The starting design is a nanobody (VHH) of 112 residues, set against a bacterial VOC domain-containing protein. Nothing here has been tested in an assay: the structures and all effects on binding are a model's predictions.

Target sequence: MNVQGFHHVAIQARDIERVTAFYRDLLGFPELARHPRPDGTLRSIWVGVPGGGFLAIEASSGEPEGRPFRHEHPGLLLLAFRIARSERDSVVSELTQAGVTLEHQTKWTVYVRDPEGNRVALSHHPED

Starting nanobody: EVQLVESGGGLVQAGGSLRLSCVASGITIRNIIMAWYRQPPGNERDWVATIMGGETFYADSVKGRFTVSRDNAKNTLYLQMNSLEPEDTATYYCWDNKNNIWGQGTLVTVSS

Structure prediction before any mutation:
């Protein structure tokens, strides 16, 4: 077996446009595609993640369920994106100016949440 | 160094056609995700079309009028624009998802 890296990650959103704005407009992930349902409503929006992959933002058809992250719940813990060490300060400034709460920081990594409450990180690990 | 250079823009009357080119250097475009965007005067950059392997995707505003394609031998991405409307007036950019590289853009002006 010779896996060559991430192809994509998919997340669900109750408000597909609001969640897309976080990744597209704040994190700078250019839109790649919009996928309508047969009735013309949006099923998904894809945004490009530098390095050749993408994030698929899929509309939820179920009832709204806000499930905050809990360390006790086995499952997907984090979606982390690479940044350069030299960009750390500007990344923190841009997030703060956009009104995004920095929930946690380490030497290498800044932790936030997207509009669905998914835990998202920007990391320059292992660059010091 | 990876570079993308767009060309083929210009002034065209409504109902007309243009073909834009995006020549890539420093990268082989065969298997990467590439897209076209446009920035209308005084507005933000909007997605137009994407090519991903053998698949193509289009914004609703251009479906049926625009076609994205690529020529792997020439390492060139194309946007064929037919039935142009004044609302299509914008600077058109190509984008390389792998390297997060944009071209400089080519201006398309559609007169009524």
């Amino acid at each position: 077996m010779n896996v060559q890296g991430f192809h994509h990650v998919a997340i669900q959103a109750r408000d597909i446009e609001r969640v897309t704005a976080f990744y597209r407009d704040l994190l700078g992930f250019p839109e790649l595609a919009r996928h309508p349902r047969p009735d013309g409503t949006l099923r998904s929006i894809w945004v490009g993640v530098p390095g050749g992959g993408f994030l698929a933002i899929e509309a939820s058809s179920g009832e709204p369920e806000g499930r905050p992250f809990r360390h006790e719940h086995p499952g997907l813990l984090l979606l982390a994106f690479r940044i350069a060490r030299s960009e750390r300060d500007s990344v923190v400034s841009e997030l703060t100016q956009a009104g995004v709460t920095l929930e946690h920081q380490t030497k290498w990594t800044v932790y936030v949440r997207d509009p669905e409450g998914n835990r998202v990180a920007l990391s320059h690990h292992p660059e010091d | 160094e990876v570079q993308l250079v767009e060309s083929g823009g210009g002034l065209v009357q409504a109902g007309g056609s243009l073909r834009l080119s995006c020549v890539a250097s420093g990268i082989t475009i065969r298997n990467i995700i590439m897209a076209w965007y446009r920035q209308p005067p005084g507005n933000e950059r909007d997605w137009v079309a994407t090519i991903m392997g053998g698949e193509t995707f289009y914004a609703d505003s251009v479906k049926g009028r625009f076609t994205v394609s690529r020529d792997n031998a020439k390492n060139t991405l194309y946007l064929q624009m037919n039935s142009l409307e004044p609302e299509d007036t914008a600077t058109y950019y190509c984008w390389d998802n792998k390297n997060n590289i944009w071209g400089q853009g080519t201006l398309v002006t559609v007169s009524s």

Residues are numbered sequentially along each chain, without an antibody numbering scheme.

The nanobody lies across the target's strands and the loops beside them. Its framework meets the target's P30–E31 loop, where binder Y37 and W102 rest against P30 and Y37 hydrogen-bonds to the backbone of E31. Binder W47 runs along target E31 to R34, and both it and T50 of CDR2 hydrogen-bond to the backbone of target L32, a residue also touched by I33 of CDR1.

Further along CDR2, M52 meets target W46, while F57 covers target A33, H35 and W46. In CDR3, W95 spans target P30, L32 and G48, and N97, K98 and N100 engage the target's glycine-rich turn from P50 to G53. This sequence is the first working design, and each candidate is compared with the working design of the moment.

## Candidate 1: N97->T

The CDR3 substitution N97->T is predicted to impair binding. The original asparagine lies against target G52 and hydrogen-bonds to the backbone of G53. Threonine only grazes target L32 and the stretch from V49 to G52. Glycines leave their backbone accessible to a polar partner, but threonine's hydroxyl probably lacks the reach of the amide. N97 stays.

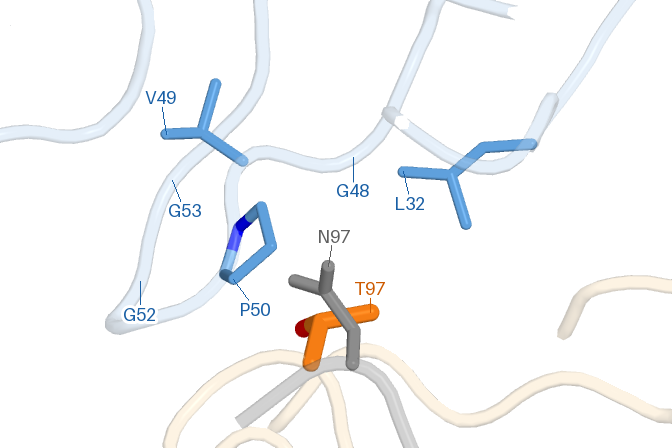
N97->T near target L32, G52 and G53, with the old side chain in gray, the new one in orange and target residues in blue. Throughout, dashed lines are the polar contacts of just the one model drawn; only those that persist from model to model count as bonds in the text.

## Candidate 2: M52->Y, N97->T, K98->H

Combining M52->Y in CDR2 with N97->T and K98->H in CDR3 has a strongly negative predicted effect. The original residues contact target W46, G52 and G53, and G51, respectively, but the variant cannot be placed reliably. The setback exceeds that of N97->T alone, suggesting that one or both companions add to it. None is kept.

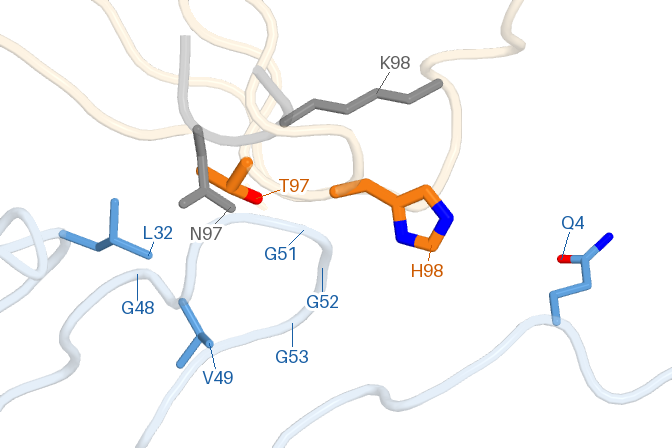
N97->T and K98->H beside target V49, G51, G52 and G53.

## Candidate 3: N97->A

N97->A is predicted to impair binding severely, and the binding mode becomes uncertain. Alanine's methyl group cannot replace the amide as a hydrogen-bonding partner for target G53, and offers less surface to G52. The asparagine, which is retained, seems to help locate CDR3 on the turn.

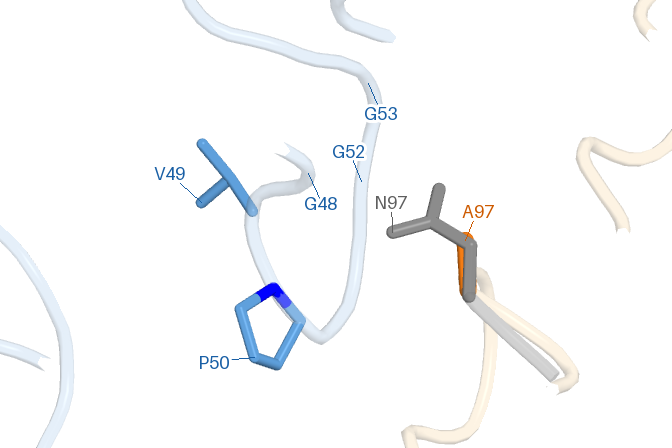
N97->A with target P50, G52 and G53.

## Candidate 4: N97->P

For N97->P, the predicted effect is again strongly negative, with no dependable arrangement of the complex. Proline removes the amide that faces target G53, lacks a backbone NH and restricts the shape of CDR3. Since alanine also fares badly, rigidity need not be the cause. The substitution is dropped.

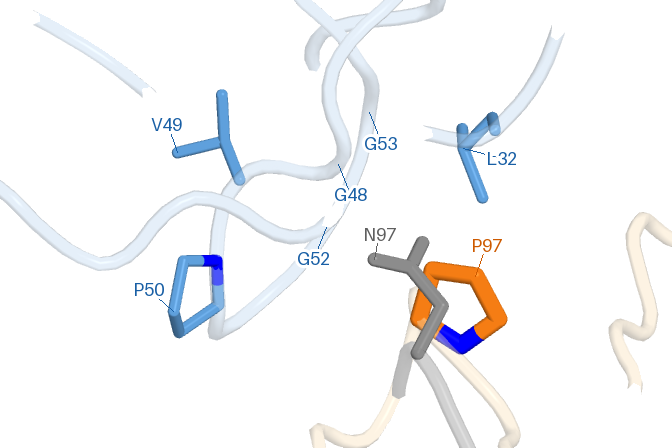
N97->P near target V49, P50, G52 and G53.

## Candidate 5: T50->W

In CDR2, T50->W is predicted to impair binding. Threonine both touches target L32 and hydrogen-bonds to its backbone, whereas tryptophan's position is unresolved because the complex is uncertain. A large indole is presumably a poor stand-in for a hydroxyl held close to a strand. T50 remains.

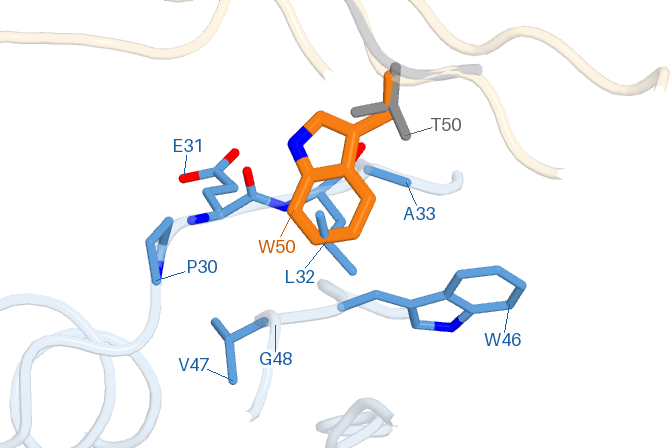
T50->W, laid onto the earlier design's pose, near target E31, L32, A33 and W46.

## Candidate 6: W95->H

The CDR3 substitution W95->H leaves predicted binding essentially unchanged. Tryptophan reaches target P30, L32 and G48, while the smaller histidine meets only P30, and binder N97 also loses touch with target G52. The contacts do not explain why this costs so little, though a ring against the proline may suffice. With no gain, W95 stays.

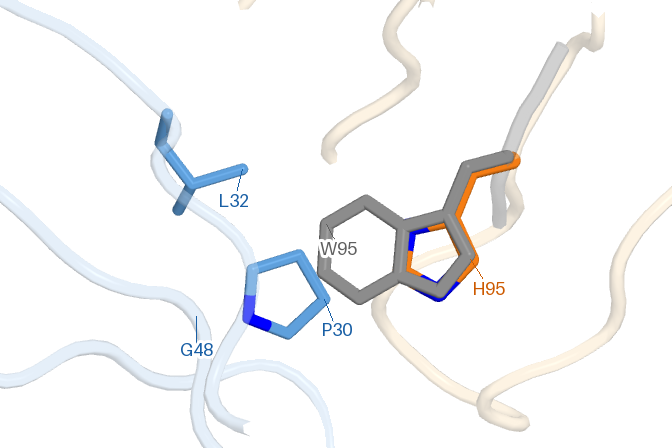
W95->H beside target P30, L32 and G48.

## Candidate 7: T50->I, N97->Q, N100->D

Together, T50->I in CDR2 and N97->Q and N100->D in CDR3 are predicted to impair binding greatly. The model finds no convincing placement. Isoleucine removes the hydroxyl near target L32, glutamine lengthens the side chain facing G53, and aspartate puts a charge where asparagine met P50. Any of these could contribute, and all are set aside.

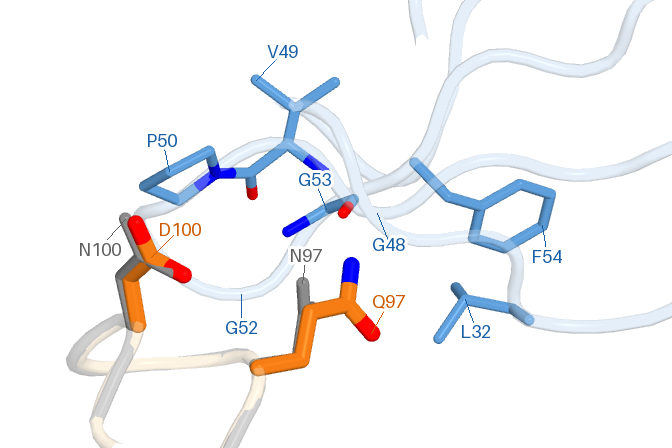
N97->Q and N100->D, laid onto the earlier design's pose, near target P50, G52 and G53.

## Candidate 8: K98->N

The predicted effect of K98->N, in CDR3, is negative. Asparagine keeps the backbone-to-backbone hydrogen bond that lysine makes with target G51, as such a bond needs no particular side chain. Neighbouring binder N97, however, loses contact with target G52. That loss also accompanies the neutral W95->H, so it is an incomplete explanation. K98 is kept.

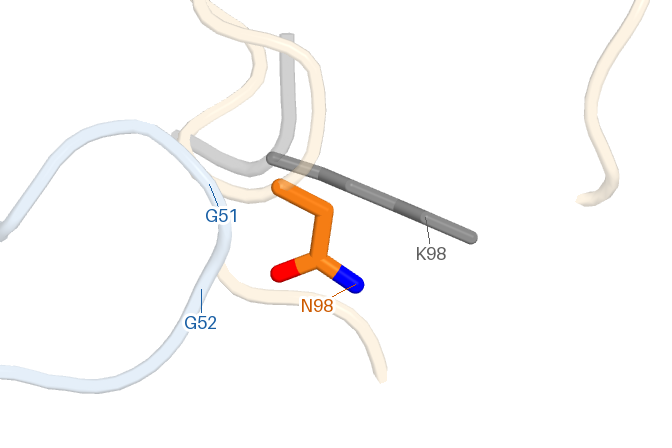
K98->N beside target G51 and G52.

## Candidate 9: T50->D, K98->I, N100->Y

A large impairment of binding is predicted when T50->D in CDR2 joins K98->I and N100->Y in CDR3. The original residues meet target L32, G51 and P50, respectively; the new contacts cannot be established. Aspartate is normally charged and cannot donate a hydrogen bond as threonine can, and the other substitutions make CDR3 more hydrophobic. Their effects cannot be separated, and none carries forward.

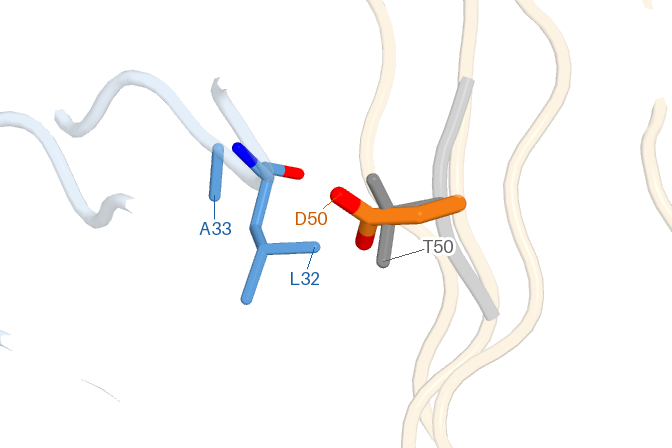
T50->D, laid onto the earlier design's pose, with target L32 and A33.

## Candidate 10: M52->Y

On its own, M52->Y is predicted to impair binding. Methionine lies against target W46, but tyrosine instead touches and hydrogen-bonds to target H7. Meanwhile, binder W95 loses target G48 and binder N97 loses target G52. The new hydrogen bond apparently does not repay the nonpolar contact given up, so the tyrosine is not adopted.

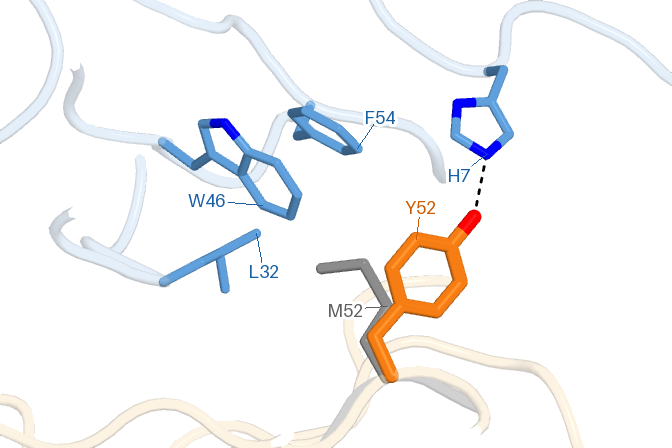
M52->Y among target H7, L32, W46 and F54.

## Candidate 11: N97->H

N97->H has a strongly negative predicted effect and leaves the docking in doubt. Histidine can donate and accept hydrogen bonds, but its ring is bulkier than an amide and presents its polar atoms differently. Polarity alone seems insufficient beside target G52 and G53, and N97 stays.

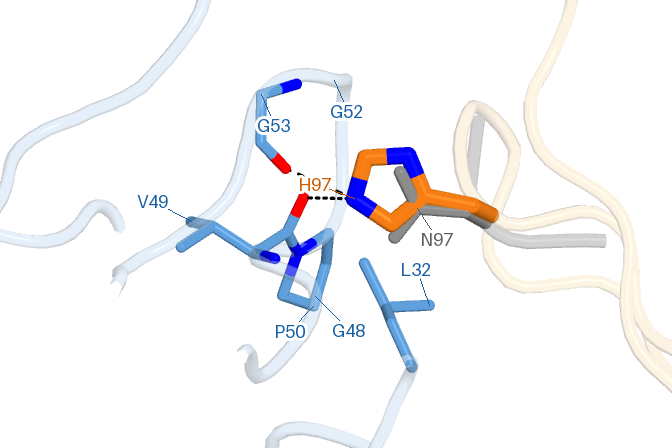
N97->H near target V49, P50, G52 and G53.

## Candidate 12: T50->V

Binding is predicted to be greatly impaired by T50->V, and no trustworthy complex emerges. Valine has nearly the shape of threonine, with a methyl in place of the hydroxyl. This close comparison suggests that the hydrogen bond to the backbone of target L32 matters beyond simply filling the space. Threonine is retained.

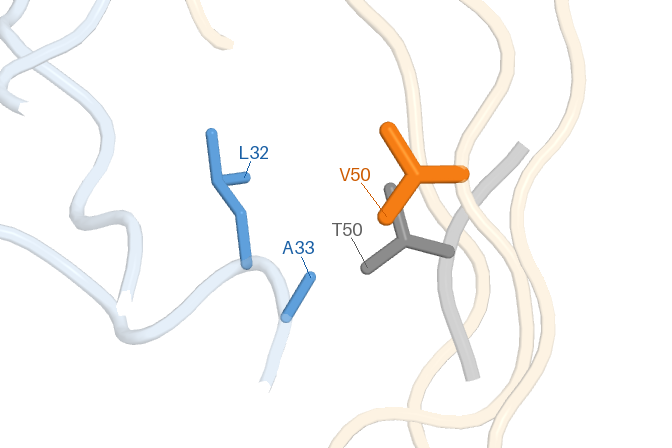
T50->V beside target L32 and A33.

## Candidate 13: M52->I

M52->I is predicted to improve binding greatly. Like methionine, isoleucine rests against target W46. Elsewhere, binder W95 gains contact with target P50, and binder K98 gives up its backbone hydrogen bond to target G51.

Isoleucine is branched and less flexible than methionine, so it may present a firmer nonpolar surface to the indole while remaining more compact than tyrosine. The contacts alone do not account for the size of the gain. This candidate becomes the working design.

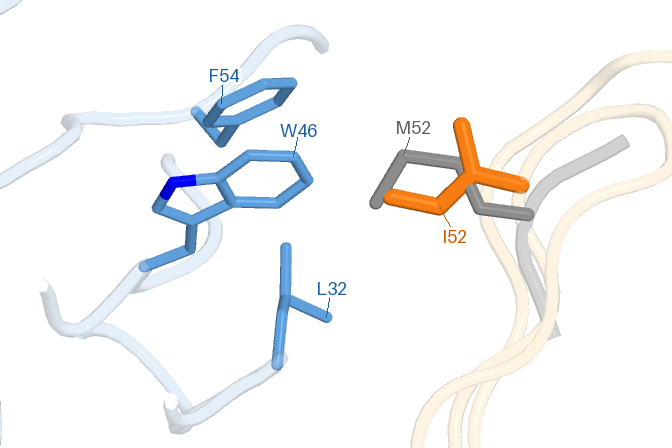
M52->I with target L32, W46 and F54.

## Candidate 14: R30->S, I32->N, F57->M

The predicted effect of R30->S and I32->N in CDR1, together with F57->M in CDR2, is positive. Neither CDR1 position has a lasting target contact before or after. Methionine covers target A33, H35 and W46 just as phenylalanine did, and binder I33 gains contact with target G53.

A flexible side chain may fit this patch more closely, or the CDR1 changes may help their neighbour I33 settle. No substitution can be credited individually, and all three enter the working design.

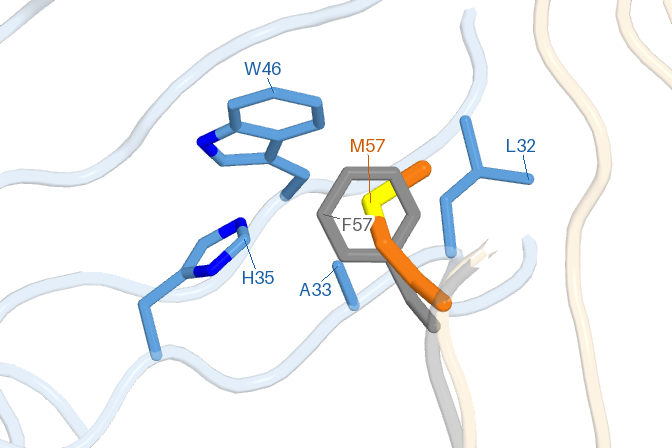
F57->M against target L32, A33, H35 and W46.

## Candidate 15: G54->D, M57->W, N97->Y

G54->D and M57->W in CDR2, with N97->Y in CDR3, are predicted to impair binding severely. In the working design, N97 now hydrogen-bonds to the backbone of target V49, G51 and G53 and lies against G52. Binder M57 covers target A33, H35 and W46, while binder G54 has no persistent contact.

The variant has no reliable placement. Losing N97 is a plausible cause given the earlier candidates, although added bulk and charge in CDR2 may contribute. The working design stands.

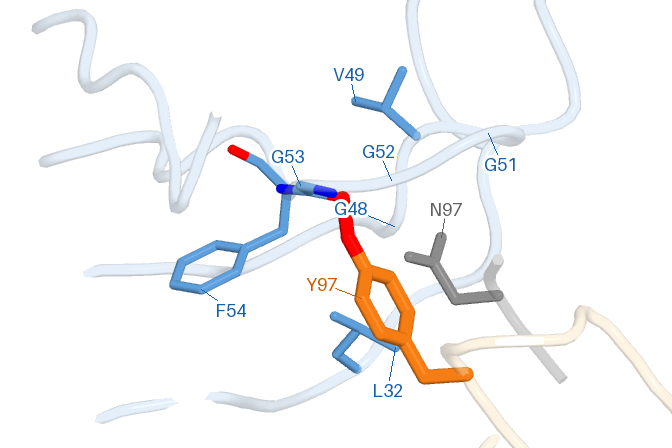
N97->Y near target V49, G51, G52 and G53.

## Candidate 16: I52->G

With I52->G, the predicted effect is negative. Removing the side chain ends this position's contact with target W46. Binder I33 trades target G53 for F54, and binder N97 gains a backbone hydrogen bond with target G52, but these adjustments appear not to compensate. As with tyrosine, leaving W46 accompanies a poorer outcome, so I52 stays.

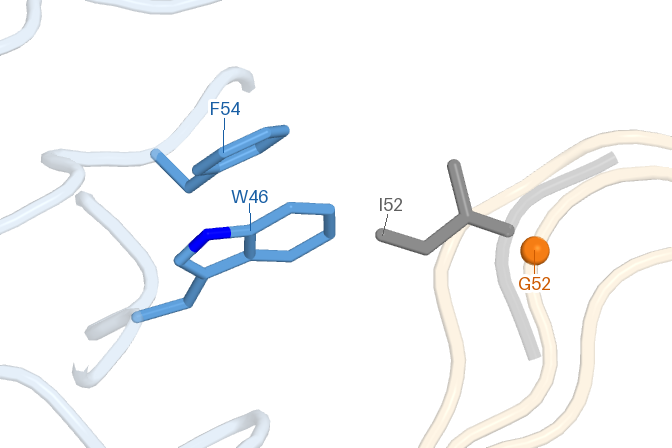
I52->G beside target W46 and F54.

## Candidate 17: I33->V, I52->K, N100->D

I33->V in CDR1, I52->K in CDR2 and N100->D in CDR3 are jointly predicted to impair binding greatly, leaving the complex poorly defined. Valine shortens the side chain that reached target L32 and G53, while lysine and aspartate put charges where neutral residues met target W46 and P50. Burying those charges could be costly, though the cause is not isolated. All three are discarded.

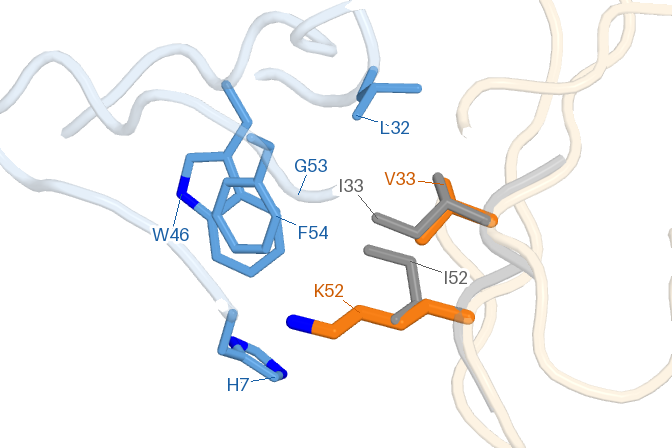
I52->K and I33->V, laid onto the earlier design's pose, near target L32, W46, G53 and F54.

## Candidate 18: T50->I

T50->I alone is predicted to impair binding severely, and the nanobody's placement is uncertain. Like valine, isoleucine keeps threonine's branching but has no hydroxyl to offer the backbone of target L32. This supports a role for that hydrogen bond, although it does not explain why the bulkier tryptophan was less harmful in the starting design. T50 is kept.

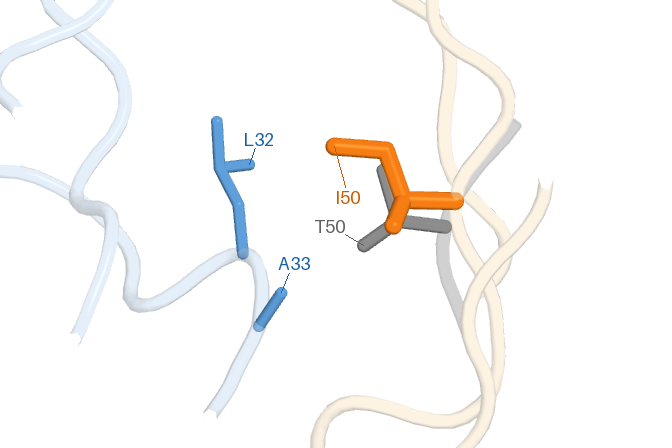
T50->I beside target L32 and A33.

## What the target wants from a binder

The best design overall is candidate 14, which carries R30->S, I32->N, M52->I and F57->M. It is predicted to bind much better than the starting design, and its interface is modelled with confidence.

Final nanobody: EVQLVESGGGLVQAGGSLRLSCVASGITISNNIMAWYRQPPGNERDWVATIIGGETMYADSVKGRFTVSRDNAKNTLYLQMNSLEPEDTATYYCWDNKNNIWGQGTLVTVSS

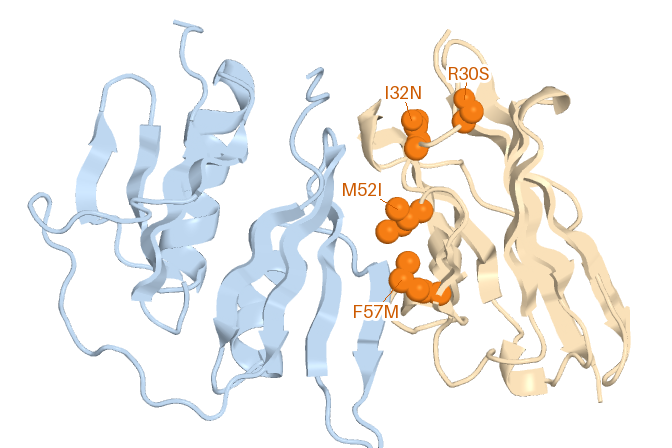
The whole final complex, with the target in pale blue, the binder in pale orange and the side chains that differ from the start as orange spheres.

The predictions favor small, neutral polar side chains where the target exposes its backbone: threonine at binder position 50 for target L32, and asparagine at 97 for the turn from V49 to G53. Every replacement tried alone at either position is unfavorable, even those similar in shape or polarity.

Against target W46, they favor a compact hydrophobic residue at binder position 52, with isoleucine the best tried. Methionine suits position 57, though its benefit is seen only alongside the CDR1 changes.

Binder Y37, W47 and W102 supply aromatic surface along target P30 to A33, and are never varied. Binder I33 and W95 flank target L32, with histidine tolerated at 95. K98 is preferred to asparagine, and N100 keeps a contact with target P50.

The predictions argue against removing the hydroxyl at binder position 50, altering the amide at 97, or putting tyrosine or glycine at 52. New charges at the interface also fare poorly, but appear only in combinations, so that warning is less certain.